Swaps in a minibinder against a bacterial AB hydrolase-1 domain-containing protein

The target was a bacterial AB hydrolase-1 domain-containing protein, possibly a single domain of it: MTFKYIDRNYRDSVVIIPGWATDYRIFNCLDLDFNYFLPVDFSPFCFKKDLLAELRRNKVKKISLFGWSLGGFVAVEFAGRHPDIINELILVSIRKKYERGEIAAIRKYLKRNKKGYLYKFYKQCFSNREEMQWFRENLLEDYYKKFNLNYLLKTLEYLEKAEINPELLNGIERIKIIHGEHDRIAPMQEAIDIKSVLTHSKFICIKDAGHMPFSKENFNKFL

The starting binder was: MKRSAVLKKVSDTIAEITITRTDDDGESKVLLIIELDLDENGEISSDMKFTIVPVGGPLSTKDVSFVQKIVDAAFEGKVDYDKIYEEEDD

In silico complex, binder last:
């Protein structure tokens, strides 16, 4: 995979890491006080190697990570191994792990009806009809075409093995945990449990939000 | 089991809701504190965010359901300061 760089005239840069069955285009509404590194053709399996090469190539000494959902596991894995280069870790819609039974149920549904499951998943990300309508008009058909069944199943294998161990992040000074109140994919309890171990982290819940709390217009004000 | 919530004004800009669980033996523990921003009128801000400070754990599904009910009620202006809100399991 490669990275698209967007210079937004800030001192610091952030890598914005997508969730399952999405790519960087889902972050269209974000307005963070960072320059952006956007993974193009994102792979959780290649992320560490390719990011390290990108940082070396651009002589970047410090980087922030914004990890959403699946991207949260990727961000924590990277940050835990490279705490010395992390400026800030922003974790959105995270949980400690997905249970094997949950992943098995998703796999079964995908094999039976790929588009049906994807629609249900995307619908759980948005808090209202207008945001879902925007997604339906701008990204849904492209995502159906881009994310074939084999790709979706392989990235589920990553989620099945992924686990956040909060104790490994004690070397990271600046951590934000942001969560939707009514997240049906990562229940709010999961984020509360992580916060209870990462007591120095800043924990923010977004009322009425689902799995994609950054779709709310005022999201950027909470950072 | 029984759960209670009490809203208190902590400063001109912050209110806190303390969530307590009492077991069937009558023993109580604080589960968490919900922090809410206040606007210039002392009302819960319409910014649609809240913060949770975990105190006692682990939380059950019923604990989280109670928290969500109280948060929703607070943003709707239905939680009065210093009043005890209680809910008991069947």
């Amino acid at each position: 995979m490669t990275f698209k760089y967007i210079d937004r005239n800030y001192r610091d840069s952030v890598v914005i890491i997508p969730g399952w069955a999405t790519d960087y285009r889902i972050f269209n509404c974000l307005d963070l006080d960072f320059n952006y590194f956007l993974p193009v053709d994102f792979s959780p399996f290649c992320f560490k190697k390719d990011l390290l090469a990108e940082l070396r190539r651009n002589k970047v000494k410090k980087i922030s990570l914004f990890g959403w959902s699946l991207g949260g596991f990727v961000a924590v894995e990277f940050a835990g191994r490279h705490p010395d280069i992390i400026n800030e870790l922003i974790l959105v819609s995270i949980r400690k792990k997905y249970e094997r039974g949950e992943i098995a149920a998703i796999r079964k549904y995908l094999k039976r009806n790929k588009k049906g499951y994807l629609y249900k998943f995307y619908k759980q990300c948005f808090s209202n009809r207008e945001e879902m309508q925007w997604f339906r008009e701008n990204l849904l058909e492209d995502y159906y075409k881009k994310f074939n069944l084999n790709y979706l199943l392989k990235t589920l294998e990553y989620l099945e093995k992924a686990e956040i161990n909060p104790e490994l992040l004690n070397g990271i000074e600046r951590i934000k945990i942001i969560h939707g109140e009514h997240d049906r994919i990562a229940p709010m309890q999961e984020a509360i449990d992580i916060k209870s171990v990462l007591t120095h982290s800043k924990f923010i819940c977004i009322k009425d939000a689902g799995h994609m709390p950054f779709s709310k217009e005022n999201f950027n004000k909470f950072l | 089991m029984k759960r209670s919530a009490v809203l208190k004004k902590v400063s001109d800009t912050i209110a806190e809701i303390t969530i307590t669980r009492t077991d069937d033996d009558g023993e109580s523990k604080v589960l968490l504190i919900i922090e809410l921003d206040l606007d210039e009128n002392g009302e819960i801000s319409s910014d649609m965010k809240f913060t949770i400070v975990p105190v006692g754990g682990p939380l059950s599904t019923k604990d989280v359901s109670f928290v969500q009910k109280i948060v929703d009620a607070a943003f709707e202006g239905k939680v009065d300061y210093d009043k005890i809100y209680e809910e008991e399991d069947d």

All structures and binding outcomes here were computed predictions, with no experiment behind them.

Candidate 1. We began with p.Asp47Asn, at a binder loop residue that rested against the target's Phe222. The variant's predicted grip was far looser than before, so the starting design stayed. No reliable bound arrangement emerged, leaving no contacts to explain the loss.

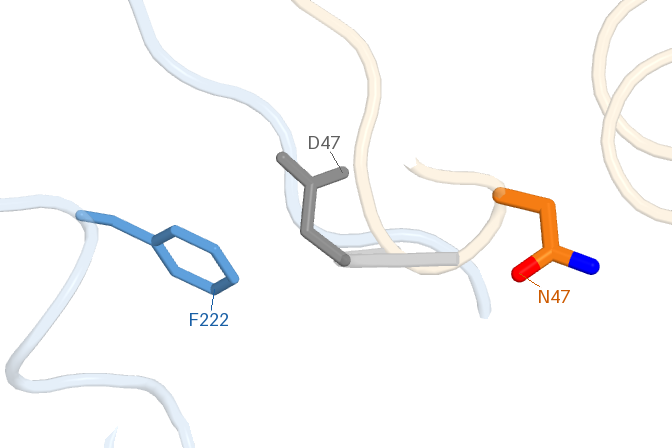
The p.Asp47Asn variant overlaid on the earlier pose, with the old side chain gray, the new one orange and the target's Phe222 blue. Throughout, dashed lines are the polar contacts of just the one model drawn; the text goes by what most predictions agree on, which may be fewer bonds.

Candidate 2. In p.Pro54Asp, the binder's fourth strand gave up a proline that touched the target's Ile192, Lys195 and Ser196. The result was an improvement in predicted binding, and this became the running best. Asp54 made no lasting contact, but the binder's Val55 now met Ile192 and Lys195, while its Ile52 left the target's Met188 and gained a backbone hydrogen bond with Phe203. Removing proline may have let the strand pair more fully with the target.

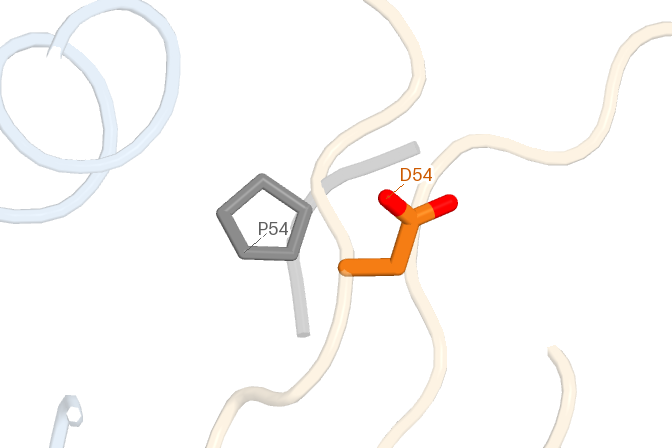
The p.Pro54Asp swap, with the old binder overlaid on the new pose and no target residue near enough to draw.

Candidate 3. Next p.Asp47Asn returned on the new background, where the aspartate touched the target's Phe222 and hydrogen-bonded through its backbone to Asn218. In a word, the prediction was neutral, and the swap was not kept. Asn47 retained only the Phe222 contact. Evidently the effect of a swap could depend on the rest of the binder.

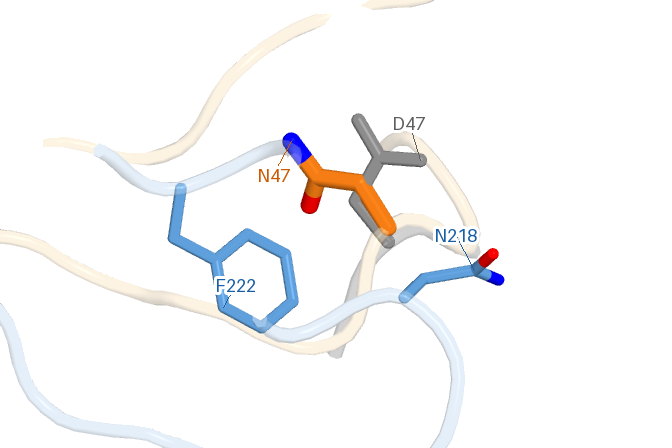
The p.Asp47Asn swap beside the target's Asn218 and Phe222.

Candidate 4. In p.Asp47Glu + p.Phe50His + p.Val55Ala, that aspartate changed along with two strand residues. Phe50 lay against the target's Glu181 and Cys205, and Val55 against its Ile192, Lys195 and Ser196. Introducing these swaps sharply decreased predicted affinity. His50 kept a backbone bond to Cys205 but lost Glu181, Ala55 reached only Ser196, and Glu47 merely grazed Phe222. Reduced hydrophobic packing was a plausible cause, though no swap was isolated.

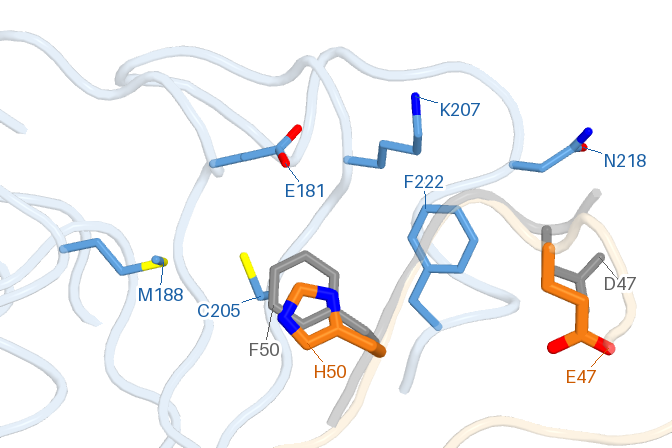
The p.Phe50His and p.Asp47Glu swaps near the target's Glu181, Cys205, Asn218 and Phe222.

Candidate 5. The swap p.Asp72His replaced a binder helix residue that formed a salt bridge with the target's Lys207 but sat near its similarly charged Glu181 and Asp208. Applied to the running best, it was binding-neutral in the prediction and was set aside. His72 touched Lys207 and hydrogen-bonded to Glu181, so relief from repulsion perhaps offset the lost salt bridge.

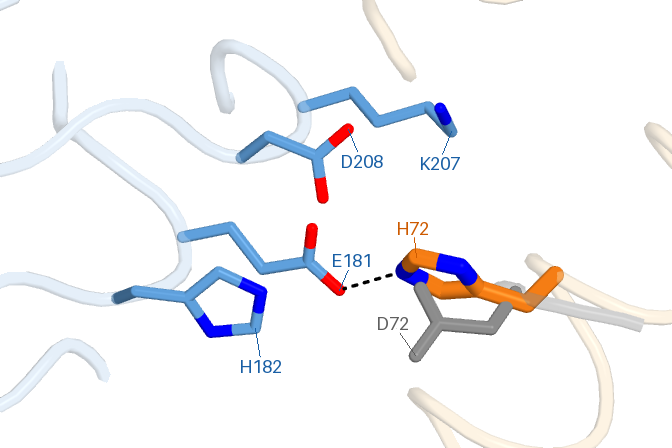
The p.Asp72His swap among the target's Glu181, His182, Lys207 and Asp208.

Candidate 6. With p.Phe50Gly + p.Leu59Gly + p.Asp72Ala, the binder shed side chains that met the target's Cys205, Ile192 and Lys207, respectively. Its modelled grip was far looser. The variant could not be placed with confidence, probably because so much packing surface vanished at once, and the glycines may also have added flexibility.

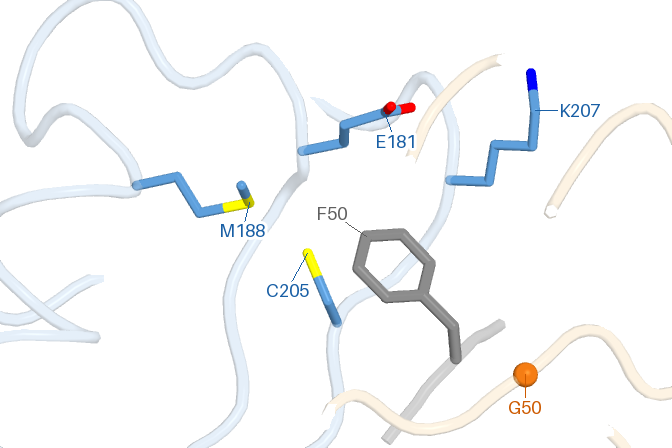
The p.Phe50Gly swap overlaid on the earlier pose, near the target's Glu181, Met188, Cys205 and Lys207.

Candidate 7. The set p.Asp47Ser + p.Phe50Lys + p.Asp72Asn altered the binder's partners for the target's Phe222, Cys205 and Lys207. The result was a large loss of predicted binding. No dependable complex emerged. Putting a charge where an aromatic ring had packed was one suspect among the three changes.

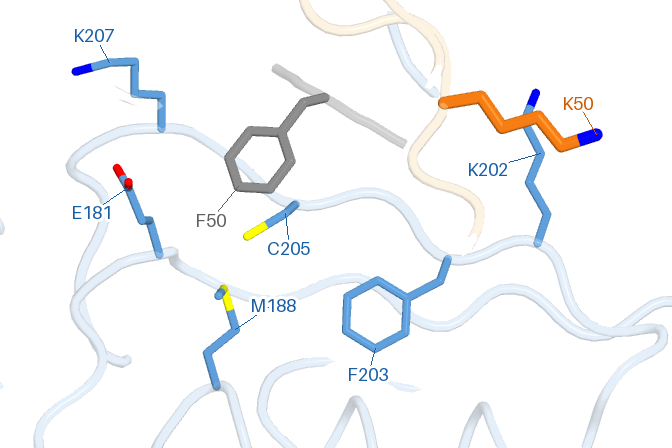
The p.Phe50Lys swap overlaid on the earlier pose, near target residues including Glu181, Met188 and Cys205.

Candidate 8. In p.Phe50Trp + p.Leu59Phe + p.Phe75Leu, the binder residues against the target's Cys205, Ile192 and Lys207 stayed hydrophobic but changed size. In short, the prediction was much worse. All three kept those partners, yet Trp50 lost the target's Glu181, and the binder's Met48 stopped packing against Lys207. Shape seemed to matter as well as hydrophobicity.

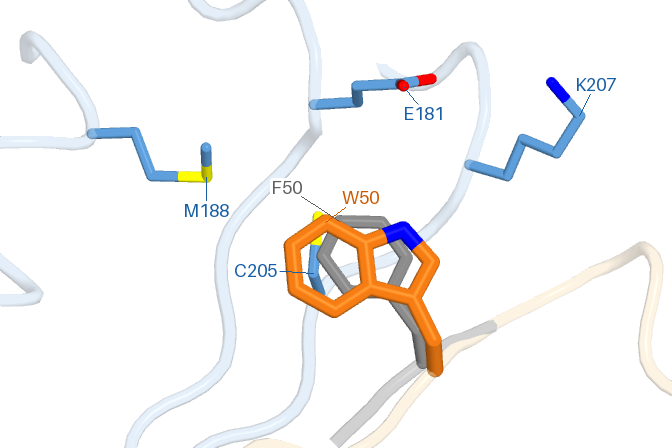
The p.Phe50Trp swap beside the target's Glu181, Met188, Cys205 and Lys207.

Candidate 9. Then came p.Val53Thr + p.Val64Ala + p.Asp72Leu. Val53 grazed the target's Lys195, Val64 rested on its Gln189, and Asp72 paired with its Lys207. Introducing the trio greatly decreased computed affinity. The binder shifted, the salt bridge disappeared, and its Ile52 and Val55 both left the target's Ile192. Changes in the helix may have unsettled the strand's packing too.

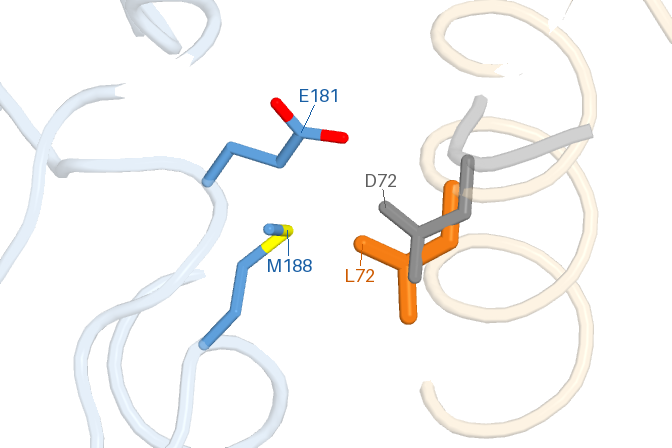
The p.Asp72Leu swap near the target's Glu181 and Met188, with the old binder overlaid on the new pose.

Candidate 10. The swap p.Lys49Tyr changed a binder strand residue lying against the target's Ile204 and Phe222. Applied to the running best, it was predicted to be binding-neutral and was not adopted. Tyr49 kept both contacts and added the target's Ile206, suggesting that lysine's long hydrocarbon stem already served well enough.

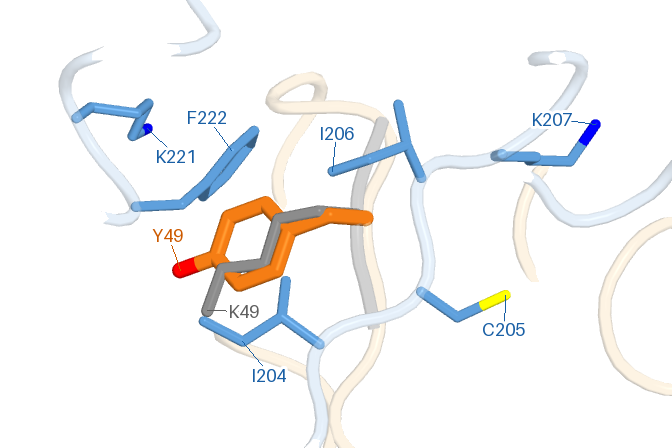
The p.Lys49Tyr swap near target residues including Ile204, Ile206 and Phe222.

Candidate 11. The set p.Gly57Ala + p.Thr61Asp + p.Val71Met involved a loop glycine without a steady partner and two helix residues: Thr61 brushed the target's Gln189, and Val71 its Glu181 and Lys207. The predicted grip was tighter than before, and all three swaps joined the running best. Asp61 hydrogen-bonded to Gln189, the longer Met71 settled against Lys207, and Ala57 still had no steady partner. Either new contact could have helped, but the credit could not be divided.

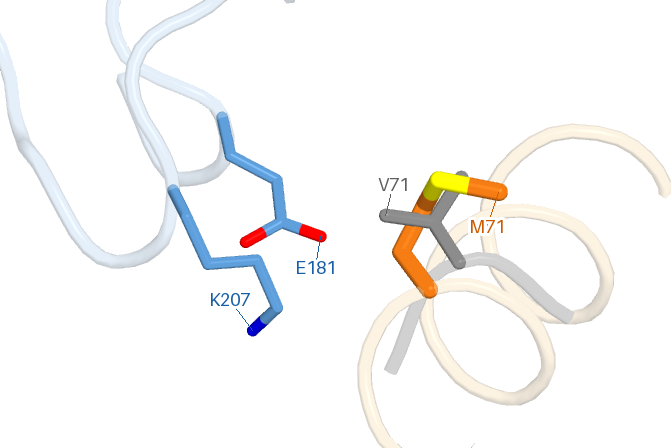
The p.Val71Met swap beside the target's Glu181 and Lys207.

Candidate 12. With p.Ile52Leu + p.Val55Ser + p.Asp61Ser, the binder changed two strand residues covering the target's Ile192, plus the hydrogen-bond partner of its Gln189. The result was a steep loss of modelled binding. The binder moved, neither serine held a contact, and Leu52 kept the target's Phe203 but not Ile192. Losing these holds on the target helix probably contributed.

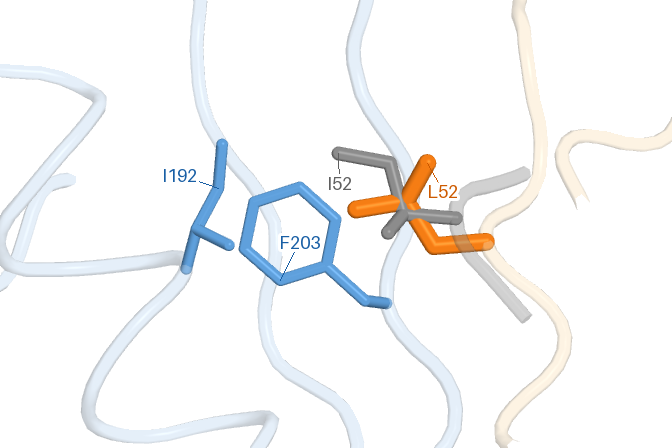
The p.Ile52Leu swap beside the target's Ile192 and Phe203.

Candidate 13. In p.Asp47Asn + p.Lys49Tyr + p.Val64Ala, Asp47 by now only grazed the target's Phe222, Lys49 lay on its Ile204 and Phe222, and Val64 met its Gln189. Summed up, the prediction was far worse. Ala64 scarcely reached Gln189, and the binder's Phe50 and Gln68 lost the target's Glu181. The other two swaps had each been neutral on the previous running best, which cast suspicion on Ala64, although Asn47 had hurt the starting design.

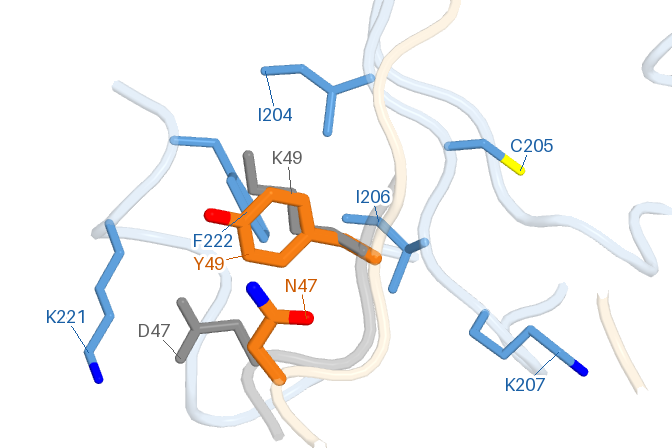
The p.Lys49Tyr and p.Asp47Asn swaps near target residues including Ile204, Ile206 and Phe222.

Candidate 14. Next was p.Leu32Gln + p.Val64Thr + p.Phe75Ile. Leu32, in the binder's third strand, skimmed the target's Ile192, while the two helix residues leaned on Gln189 and Lys207. Introducing these swaps markedly decreased expected affinity. With no trustworthy bound structure, the cause remained open, though added polarity could have disturbed the binder's own packing.

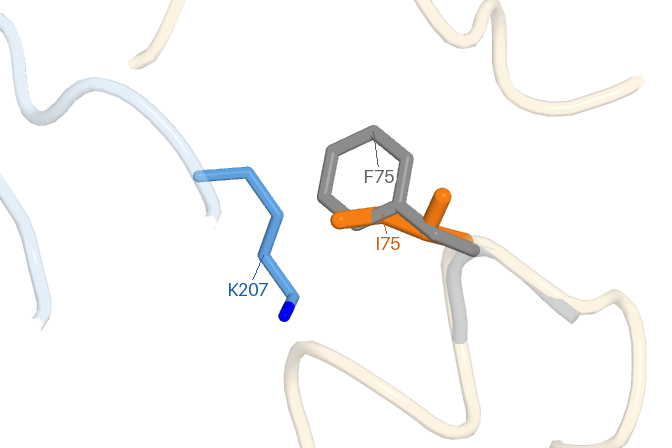
The p.Phe75Ile swap overlaid on the earlier pose, beside the target's Lys207.

Candidate 15. The set p.Pro58His + p.Leu59His + p.Phe75Tyr replaced a loop proline grazing the target's Asp193, the leucine on its Ile192 and the ring on its Lys207. Applied to the running best, it strongly disfavored predicted binding. Tyr75 kept Lys207, but His59 left Ile192 and hydrogen-bonded to Gln189, which lost the binder's Asp61 and Val64. The histidine may have displaced more useful contacts.

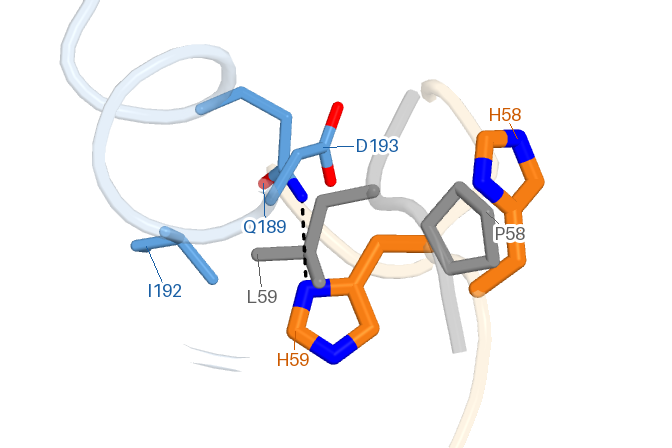
The p.Leu59His and p.Pro58His swaps beside the target's Gln189, Ile192 and Asp193.

Candidate 16. The swap p.Thr51Glu changed a binder strand residue in faint contact with the target's Phe203 and Ile204. The computed grip was no tighter or looser, so threonine stayed. Glu51 touched the target's Lys202, but no salt bridge appeared, perhaps explaining why the opposite charges brought no gain.

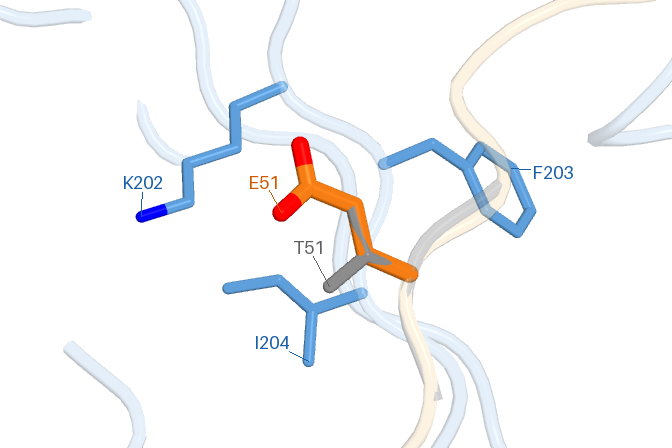
The p.Thr51Glu swap beside the target's Lys202, Phe203 and Ile204.

Candidate 17. In p.Gln68Leu, the binder's helix gave up a glutamine that touched the target's Glu181 and His182 and hydrogen-bonded to the Glu181 backbone. The result was a large loss of predicted binding. Leu68 met the target's Met188 instead, and the binder's Phe50, Val55 and Met71 each lost a contact. The hydrogen bond, which leucine's side chain could not make, probably helped position the wider interface.

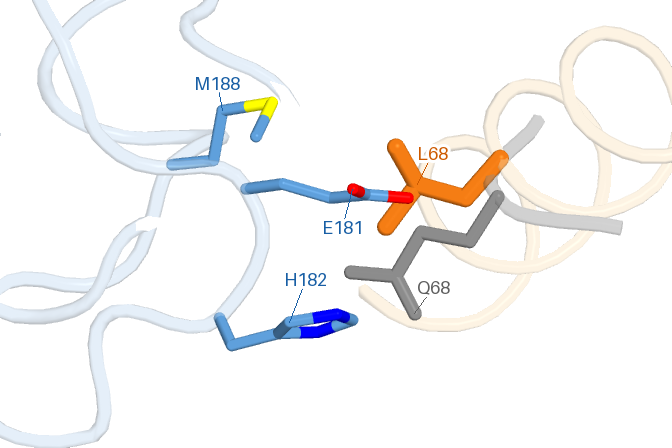
The p.Gln68Leu swap beside the target's Glu181, His182 and Met188.

Candidate 18. The swap p.Met48Gly changed a binder loop residue that both lay against the target's Lys207 and shared a backbone hydrogen bond with it. In a word, the prediction was worse. Gly48 kept the bond, but neither it nor the binder's Met71 packed against Lys207, suggesting that the Met48 side chain had helped enclose the lysine.

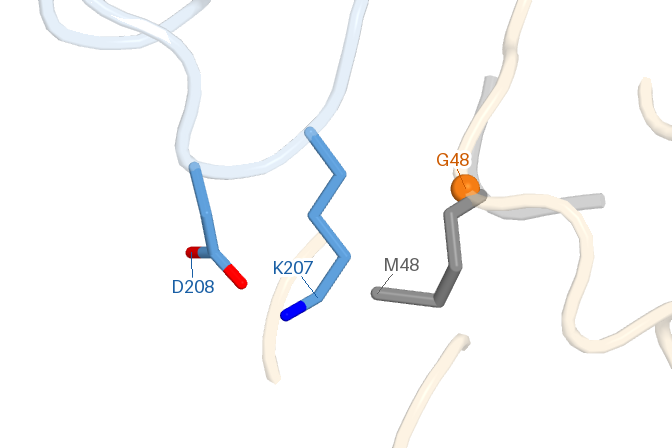
The p.Met48Gly swap beside the target's Lys207 and Asp208.

The best design overall was candidate 11, carrying p.Pro54Asp + p.Gly57Ala + p.Thr61Asp + p.Val71Met. Its interface was confidently modelled, and its predicted binding was far better than at the start: MKRSAVLKKVSDTIAEITITRTDDDGESKVLLIIELDLDENGEISSDMKFTIVDVGAPLSDKDVSFVQKIMDAAFEGKVDYDKIYEEEDD

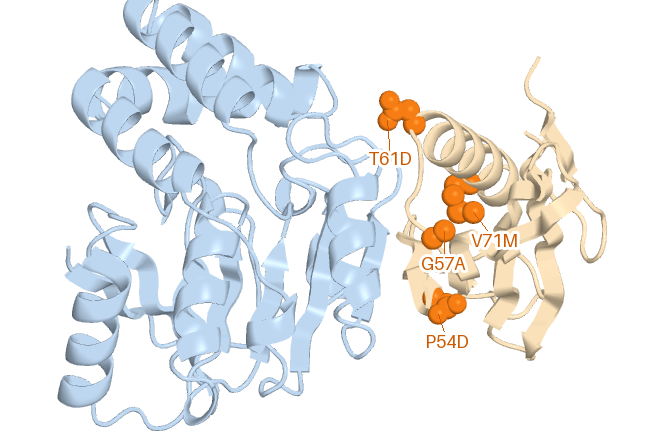
The final complex, with the target pale blue, the binder pale orange and side chains that differ from the start as orange spheres.

So what did this target want? The predictions favored a binder strand pairing with the backbone of the target's Cys205 and Phe203 through Phe50 and Ile52, with aspartate rather than proline at position 54. The binder's hydrophobic Ile52, Val55 and Leu59 covered the target's Ile192, and either lysine or tyrosine at position 49 suited the target's Ile204 and Phe222.

From the binder's helix, they favored Gln68 bonding to the target's Glu181 backbone, with a hydrogen-bonding Asp61 and a nonpolar Val64 at the target's Gln189. Around the target's Lys207, they favored the binder's large nonpolar Met48, Met71 and Phe75, with aspartate or histidine at position 72.

The clearest things to avoid were leucine at binder position 68 and glycine at 48. Every combination that altered the binder's Phe50, Val55, Leu59, Val64 or Phe75 was also predicted to bind far worse, although none of those positions was tested alone.